The target is a bacterial thiol-disulfide isomerase-like protein.

Target sequence: MLDIKVLGPGCANCIKLENLVKEVVSENKLPANIEKITDKEKFMDYGVMITPGLVVNGKVLAMGKIPTKSTLEHWLKDHLNK

Starting antibody Fv, numbered sequentially along each chain: VH: EVQLVQSGAEVKKPGSSVKVSCKASGYTFTGYWMHWVRQAPGQGLEWIGEIYPETDFTNYNQKFKDRATLTVDKSTSTAYMELSSLRSEDTAVYYCARSLDSSGPYDVPEIWGQGTLVTVSS VL: DIQMTQSPSSVSASVGDRVTITCKASQGIDDELAWYQQKPGKSPKLLIYAAGNLHSGVPSRFSDSGSGTDFTLTISSLQPEDFATYFCQQSLSIPYTFGGGTKVEIK

Structure prediction before any mutation:
């Protein structure tokens, strides 16, 4: 079960990242819990200094940048096997 | 139209520092990564680092982390790259470049400044 | 750091020729690859990003292929304005390293 957190206050980039995560999870049938974190006070708790942030299984995989679909697919599958 | 206009050529002695400016216009300066890339004469391209102007967050090529400092002045929409402890091998054209996408997955240089020649000689 | 190895270092070609340039990453970079064109005394120009995405205003004779570690740039029919040096760049992980370049010269 992947633990996926998308961090951001609801900006356009944050919405794009959230949608990309949902698309990759759905298309690949990945067992995942996706949570959107909008509370700015919580961002630092996850180590995210620039939104959008992507945290998977407690690790920050991206901040201030959205990966390509192929890269996100690779990252999520890689973390599922850990 | 999006433009990045860099400061003029500089001649420096070994051990000194240089600060190259990059004035941005035609887009929302704070919303795009600004990259810095250099090219020694007749050589390939070398990525120095990037800065996100809204937050001043930086990523550096580890090779330069002890000597390079990336900053911005949001009020003038200007990015700066300072390189200290200059050596002859730092002789290069230094470029600033804005990222391709302000809000998407592509953090690659798209719009480049004209370049600034920095010559380091004794 | 991910090393990007380009080959050949130079190509002599005529107008109308098909030119293929290769770029190899030292480890997998998915589709996180860009191609640039640079003419003497000028800044690089983005041609292709995220492997396979043609940048706005770039002629359709430019294309690329590959994923993972092995990538190619193809110019299907070389034009006079295409004589330049070409660079690849990976954008998966910092530092975003460039290939050493391939100079396309008039035969």
């Amino acid at each position: 079960m992947l633990d996926i957190k998308v961090l951001g206050p609801g900006c356009a980039n944050c919405i794009k990242l959230e949608n990309l995560v949902k698309e990759v999870v759905s298309e690949n049938k990945l067992p995942a819990n996706i949570e959107k974190i909008t509370d700015k006070e919580k961002f630092m708790d996850y180590g995210v200094m620039i939104t959008p942030g992507l945290v998977v299984n407690g690790k920050v995989l991206a901040m201030g940048k959205i990966p390509t679909k192929s890269t996100l697919e690779h990252w999520l599958k890689d973390h599922l096997n850990k | 139209e999006v433009q990045l206009v860099q400061s003029g050529a500089e001649v420096k002695k070994p051990g000194s520092s240089v600060k190259v400016s990059c004035k941005a216009s035609g887009y929302t300066f704070t919303g795009y990564w600004m990259h810095w890339v250099r090219q020694a004469p007749g050589q390939g391209l070398e990525w120095i680092g990037e800065i996100y102007p809204e937050t001043d967050f930086t990523n550096y090529n580890q090779k330069f982390k002890d000597r390079a400092t990336l900053t911005v002045d949001k009020s003038t929409s200007t990015a700066y790259m300072e390189l200290s402890s200059l050596r002859s091998e730092d002789t290069a054209v230094y470029y600033c470049a804005r990222s391709l996408d302000s809000s998407g997955p592509y953090d690659v240089p798209e719009i480049w400044g004209q370049g600034t020649l920095v010559t380091v000689s004794s | 750091d991910i090393q990007m190895t380009q080959s050949p270092s130079s190509v002599s070609a005529s107008v109308g020729d098909r030119v293929t340039i290769t770029c190899k990453a030292s480890q997998g970079i998915d589709d996180e690859l860009a191609w640039y064109q640079q003419k003497p005394g000028k800044s690089p120009k983005l041609l292709i990003y995220a492997a396979g995405n043609l940048h706005s205003g770039v002629p359709s004779r430019f294309s690329d292929s590959g994923s993972g570690t092995d990538f190619t740039l193809t110019i299907s029919s070389l034009q006079p304005e295409d004589f330049a040096t070409y660079f690849c760049q990976q954008s998966l992980s910092i530092p975003y390293t460039f290939g050493g370049g391939t100079k396309v010269e008039i035969k």

All structures and outcomes here are computed predictions, and none has been measured.

The first mutant changes light glutamate 32 to phenylalanine. The glutamate hydrogen-bonds to target Thr68 and Thr71, including the Thr68 backbone. The substitution is predicted to be very harmful. No reliable pose emerges, plausibly because a bulky nonpolar ring cannot take over those bonds. The starting design stays the baseline.

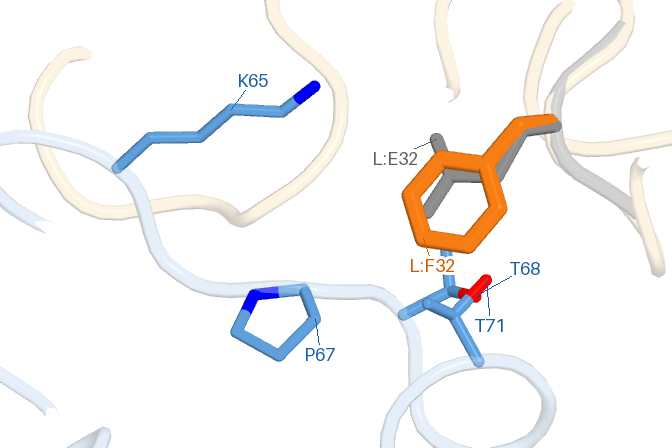
Light glutamate 32 (gray) to phenylalanine (orange), laid onto the earlier pose, with target Lys65, Pro67, Thr68 and Thr71 in blue. Here and below, any dashes link polar atoms that lie close in one sampled model; the text counts only contacts that most of the models share.

Light glutamate 32 to aspartate shortens the same partner of target Thr68 and Thr71. This mutant is a far poorer predicted binder and cannot be placed with confidence. Since the charge is preserved, the site probably needs glutamate's reach too.

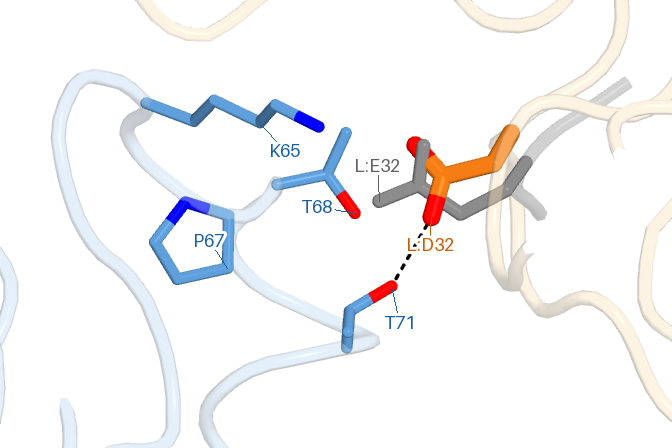
Light glutamate 32 to aspartate, with target Lys65, Pro67, Thr68 and Thr71.

Heavy aspartate 107 to glutamine alters a CDR-H3 residue that rests against target Lys65. The mutant is superior by the score and becomes the baseline. Gln107 still meets the lysine, while heavy Ser103 loses its hydrogen bond to target Asn13. The contacts do not explain the gain, though a neutral amide may be easier to bury here than an acid.

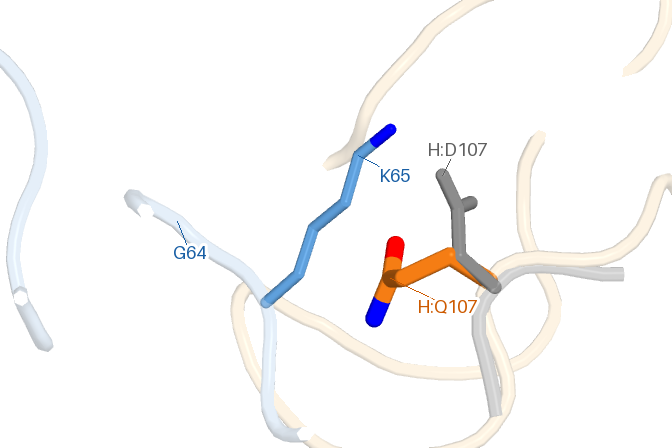
Heavy aspartate 107 to glutamine, with target Gly64 and Lys65.

Heavy glutamine 107 to glutamate puts a charge on the side chain lying against target Lys65 without changing its length. This is predicted to be harmful, so glutamine stays. The lysine contact persists, but heavy Phe57 loses touch with target Met63. Both acids trail glutamine, which suggests that neutrality matters here, even beside a positive residue.

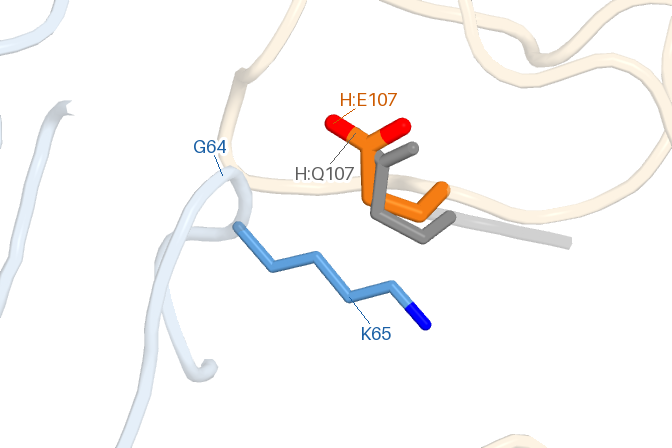
Heavy glutamine 107 to glutamate, with target Gly64 and Lys65.

In CDR-H1, the next substitution is heavy tryptophan 33 to phenylalanine. The tryptophan lies against target Ile50 and Lys65 and hydrogen-bonds to the backbone of target Gly64. By the score, the mutant is far inferior to the baseline. Its pose is uncertain, perhaps because phenylalanine offers less surface and no ring NH to donate the bond.

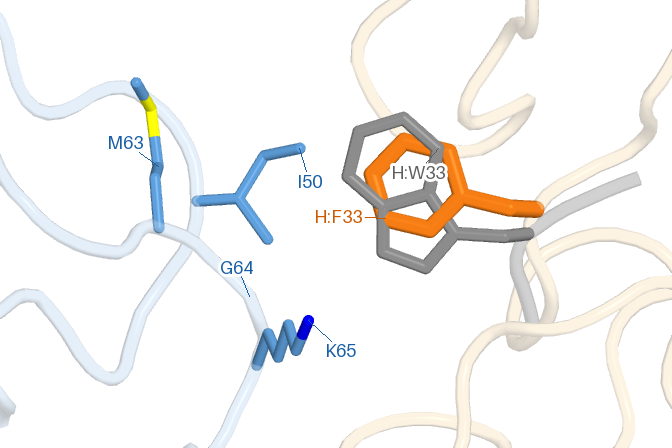
Heavy tryptophan 33 to phenylalanine, with target Ile50, Met63, Gly64 and Lys65.

Heavy serine 103 to threonine adds a methyl group to a CDR-H3 residue touching target Gly64. The result is a better predicted binder, and the baseline now carries heavy Thr103 and Gln107. The threonine keeps the glycine contact and hydrogen-bonds to target Asn13, which loses its bond to the backbone of heavy Ser102. Branching may hold the hydroxyl in a more useful orientation.

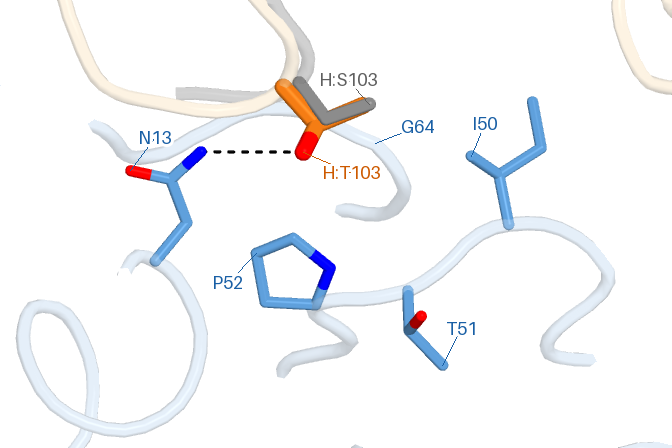
Heavy serine 103 to threonine, with target Asn13, Ile50, Thr51, Pro52 and Gly64.

Further along that loop, heavy proline 105 to glycine removes a ring that sits against target Ile66. The mutant is inferior by the score and is set aside. Gly105 forms a main-chain hydrogen bond with that isoleucine's backbone, and heavy Tyr106 gains contact with target Thr68. These additions apparently do not repay the loss of proline's packing and rigidity.

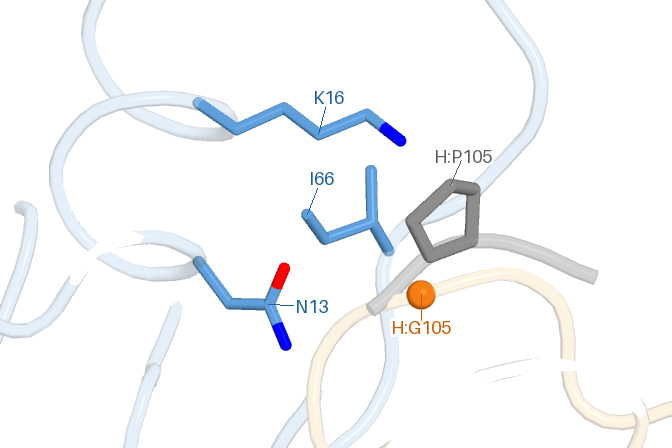
Heavy proline 105 to glycine, with target Asn13, Lys16 and Ile66.

Heavy tryptophan 33 to tyrosine replaces the ring that spans target Ile50 and Lys65 and bonds to target Gly64. Predicted binding is much poorer, with no dependable arrangement of the complex. Tyrosine can donate a hydrogen bond, but it fares badly as phenylalanine does, so the indole's shape and donor position probably matter.

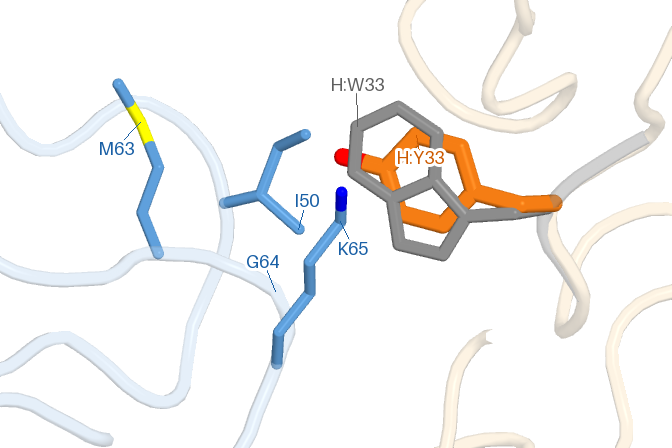
Heavy tryptophan 33 to tyrosine, laid onto the earlier pose, with target Ile50, Met63, Gly64 and Lys65.

Light tyrosine 96 to threonine changes a CDR-L3 residue that hydrogen-bonds to target Lys65. The substitution is predicted to be harmful and is not kept. Thr96 makes no lasting contact with the target, most likely because its hydroxyl sits too close to the backbone to reach the lysine.

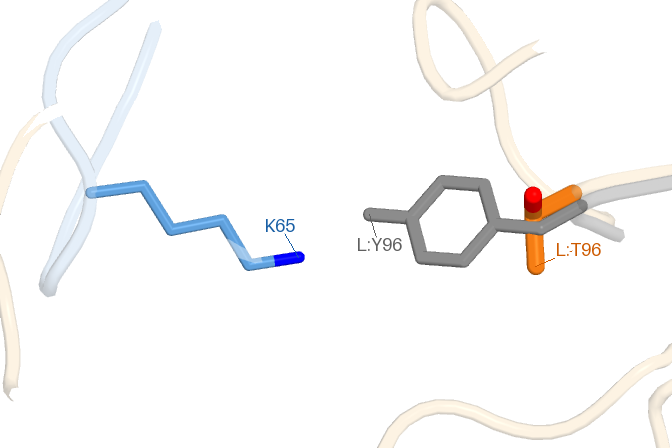
Light tyrosine 96 to threonine, with target Lys65.

Heavy valine 108 to alanine trims a CDR-H3 side chain with no consistent target contact. It is predicted to be harmless but no real help, and the baseline keeps valine. Ala108 also stays clear of the target, though contacts shift elsewhere. Heavy Thr103 now touches target Pro52 and takes over from heavy Gly104 the backbone bond to target Ile66. Light Glu32 loses its packing against target Thr68 and its bond to that residue's backbone. The gains and losses may cancel.

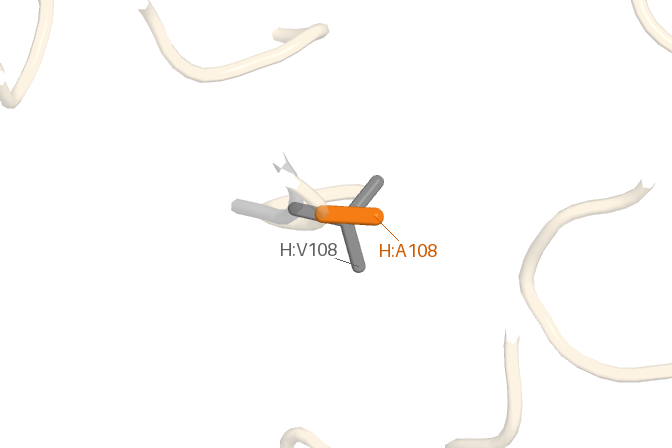
Heavy valine 108 to alanine, with no target residue near enough to draw.

Heavy tryptophan 33 to serine puts a small polar group where the indole meets target Ile50, Gly64 and Lys65. This mutant is far inferior by the score, and its placement is unresolved. Together with the aromatic replacements, it suggests that neither a smaller ring nor a hydroxyl can supply tryptophan's combination of packing and bonding.

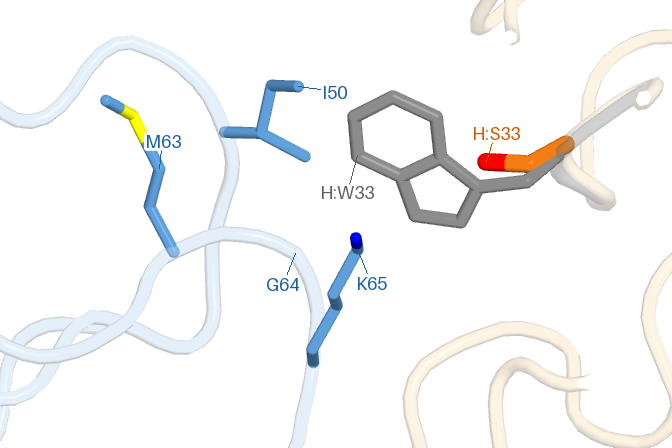
Heavy tryptophan 33 to serine, laid onto the earlier pose, with target Ile50, Met63, Gly64 and Lys65.

Heavy threonine 55 to leucine enlarges a CDR-H2 residue that only grazes target Met49 and Ile50. A poorer predicted binder results, leaving the baseline unchanged. Leu55 does settle against target Ile50, so the contacts do not account for the decline. The loop may prefer a small polar residue here.

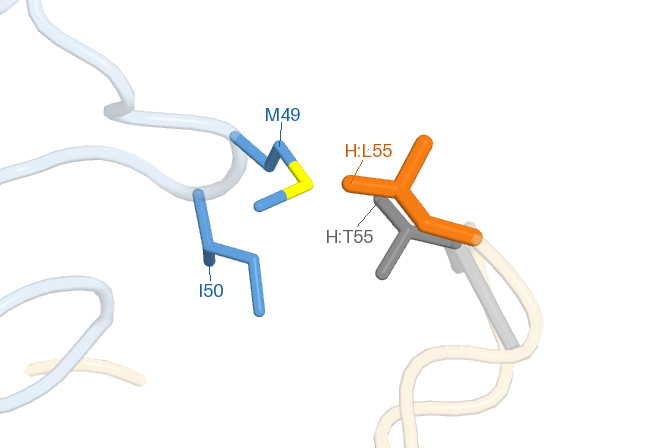
Heavy threonine 55 to leucine, with target Met49 and Ile50.

Also in CDR-H2, heavy glutamate 50 to arginine replaces a salt-bridge partner of target Lys65. The prediction is that this is very harmful, and no trustworthy pose is found. A long positive side chain would be expected to repel the lysine and could crowd its neighbours.

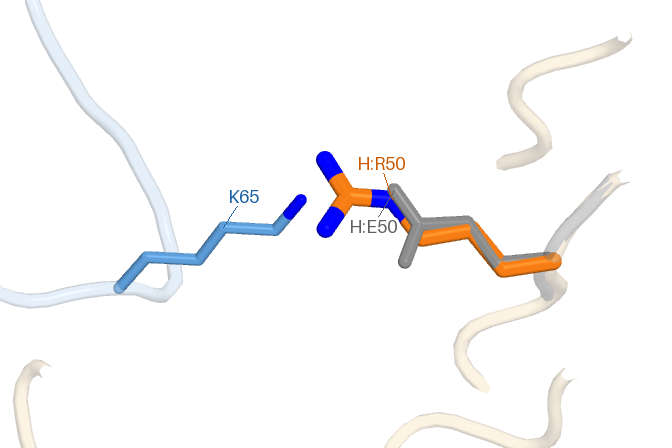
Heavy glutamate 50 to arginine, laid onto the earlier pose, with target Lys65.

Light aspartate 31 to leucine changes a CDR-L1 residue that touches and hydrogen-bonds to target Thr68. Against the baseline, this is a much poorer predicted binder, with no well-defined complex. Leucine branches as aspartate does but cannot accept a hydrogen bond, so polarity seems to be what counts.

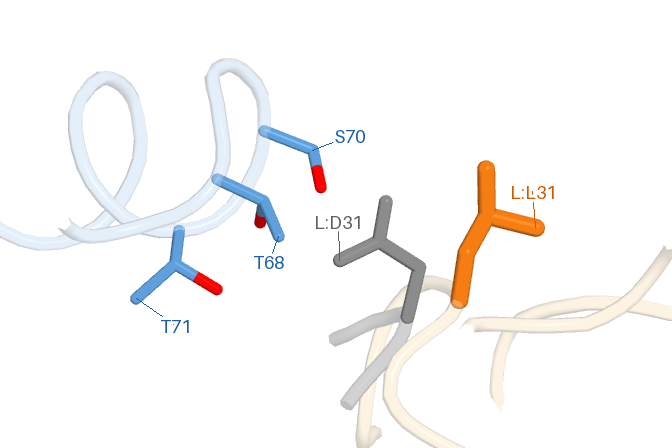
Light aspartate 31 to leucine, with target Thr68, Ser70 and Thr71.

Heavy glycine 104 to alanine adds a methyl group where the CDR-H3 backbone hydrogen-bonds to that of target Ile66. By the score, the mutant is inferior. Ala104 lacks that bond and merely brushes target Lys16. Heavy Thr103 loses its contacts with target Asn13 and Gly64, and light Asp30 parts from target Ser70. The methyl probably pushes the loop out of a shape that glycine allows.

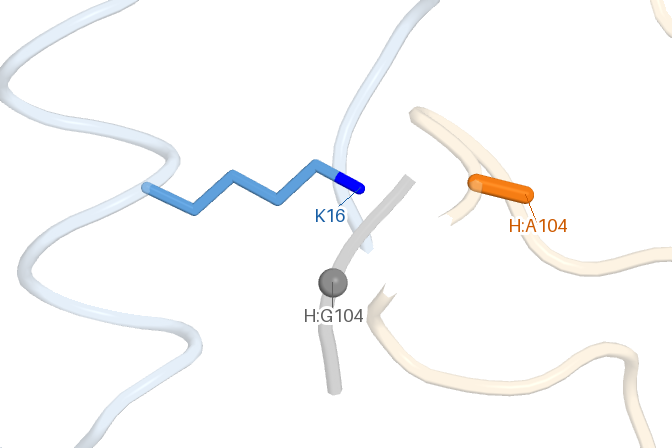
Heavy glycine 104 to alanine, with the old binder laid onto the new pose beside target Lys16.

The best design carries heavy aspartate 107 to glutamine and heavy serine 103 to threonine. It is a better predicted binder than the start, and its interface is modelled with moderate confidence.

Final sequence: VH: EVQLVQSGAEVKKPGSSVKVSCKASGYTFTGYWMHWVRQAPGQGLEWIGEIYPETDFTNYNQKFKDRATLTVDKSTSTAYMELSSLRSEDTAVYYCARSLDSTGPYQVPEIWGQGTLVTVSS VL: DIQMTQSPSSVSASVGDRVTITCKASQGIDDELAWYQQKPGKSPKLLIYAAGNLHSGVPSRFSDSGSGTDFTLTISSLQPEDFATYFCQQSLSIPYTFGGGTKVEIK

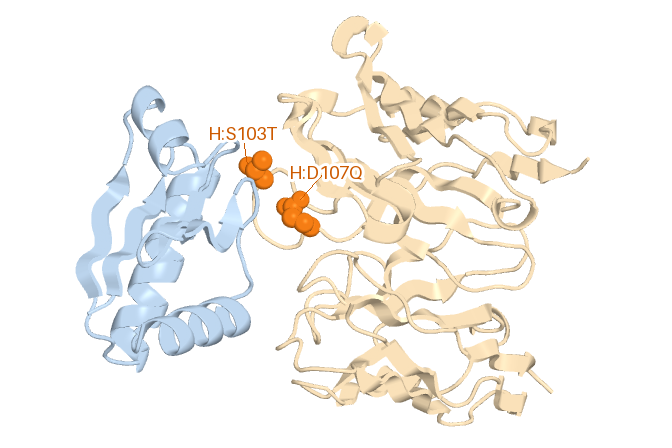
The whole final complex, with the target pale blue, the binder pale orange, and heavy Thr103 and Gln107 as orange spheres.

The predictions favor a binder that surrounds target Lys65 with an acid at heavy 50, a far-reaching hydroxyl from light Tyr96 and a neutral amide at heavy 107. They favor tryptophan at heavy 33, bonding to the backbone of target Gly64 and covering target Ile50. Heavy Tyr52 and Phe57 share that hydrophobic patch, though neither is varied.

In CDR-H3, the preferred residues are heavy Thr103 facing target Asn13, then Gly104 and Pro105 along target Ile66. Target Thr68 and Thr71 are best served by the hydrogen-bond acceptors of light Asp31 and Glu32, with the untested light Asp30 extending the network to target His74.

The predictions argue against shrinking heavy 33 or light 96, reversing the charge at heavy 50, placing an acid at heavy 107, shortening light 32, or making light 31 or 32 nonpolar. They also discourage disturbing the glycine-proline pair or putting leucine at heavy 55, since a new contact alone does not ensure better predicted binding.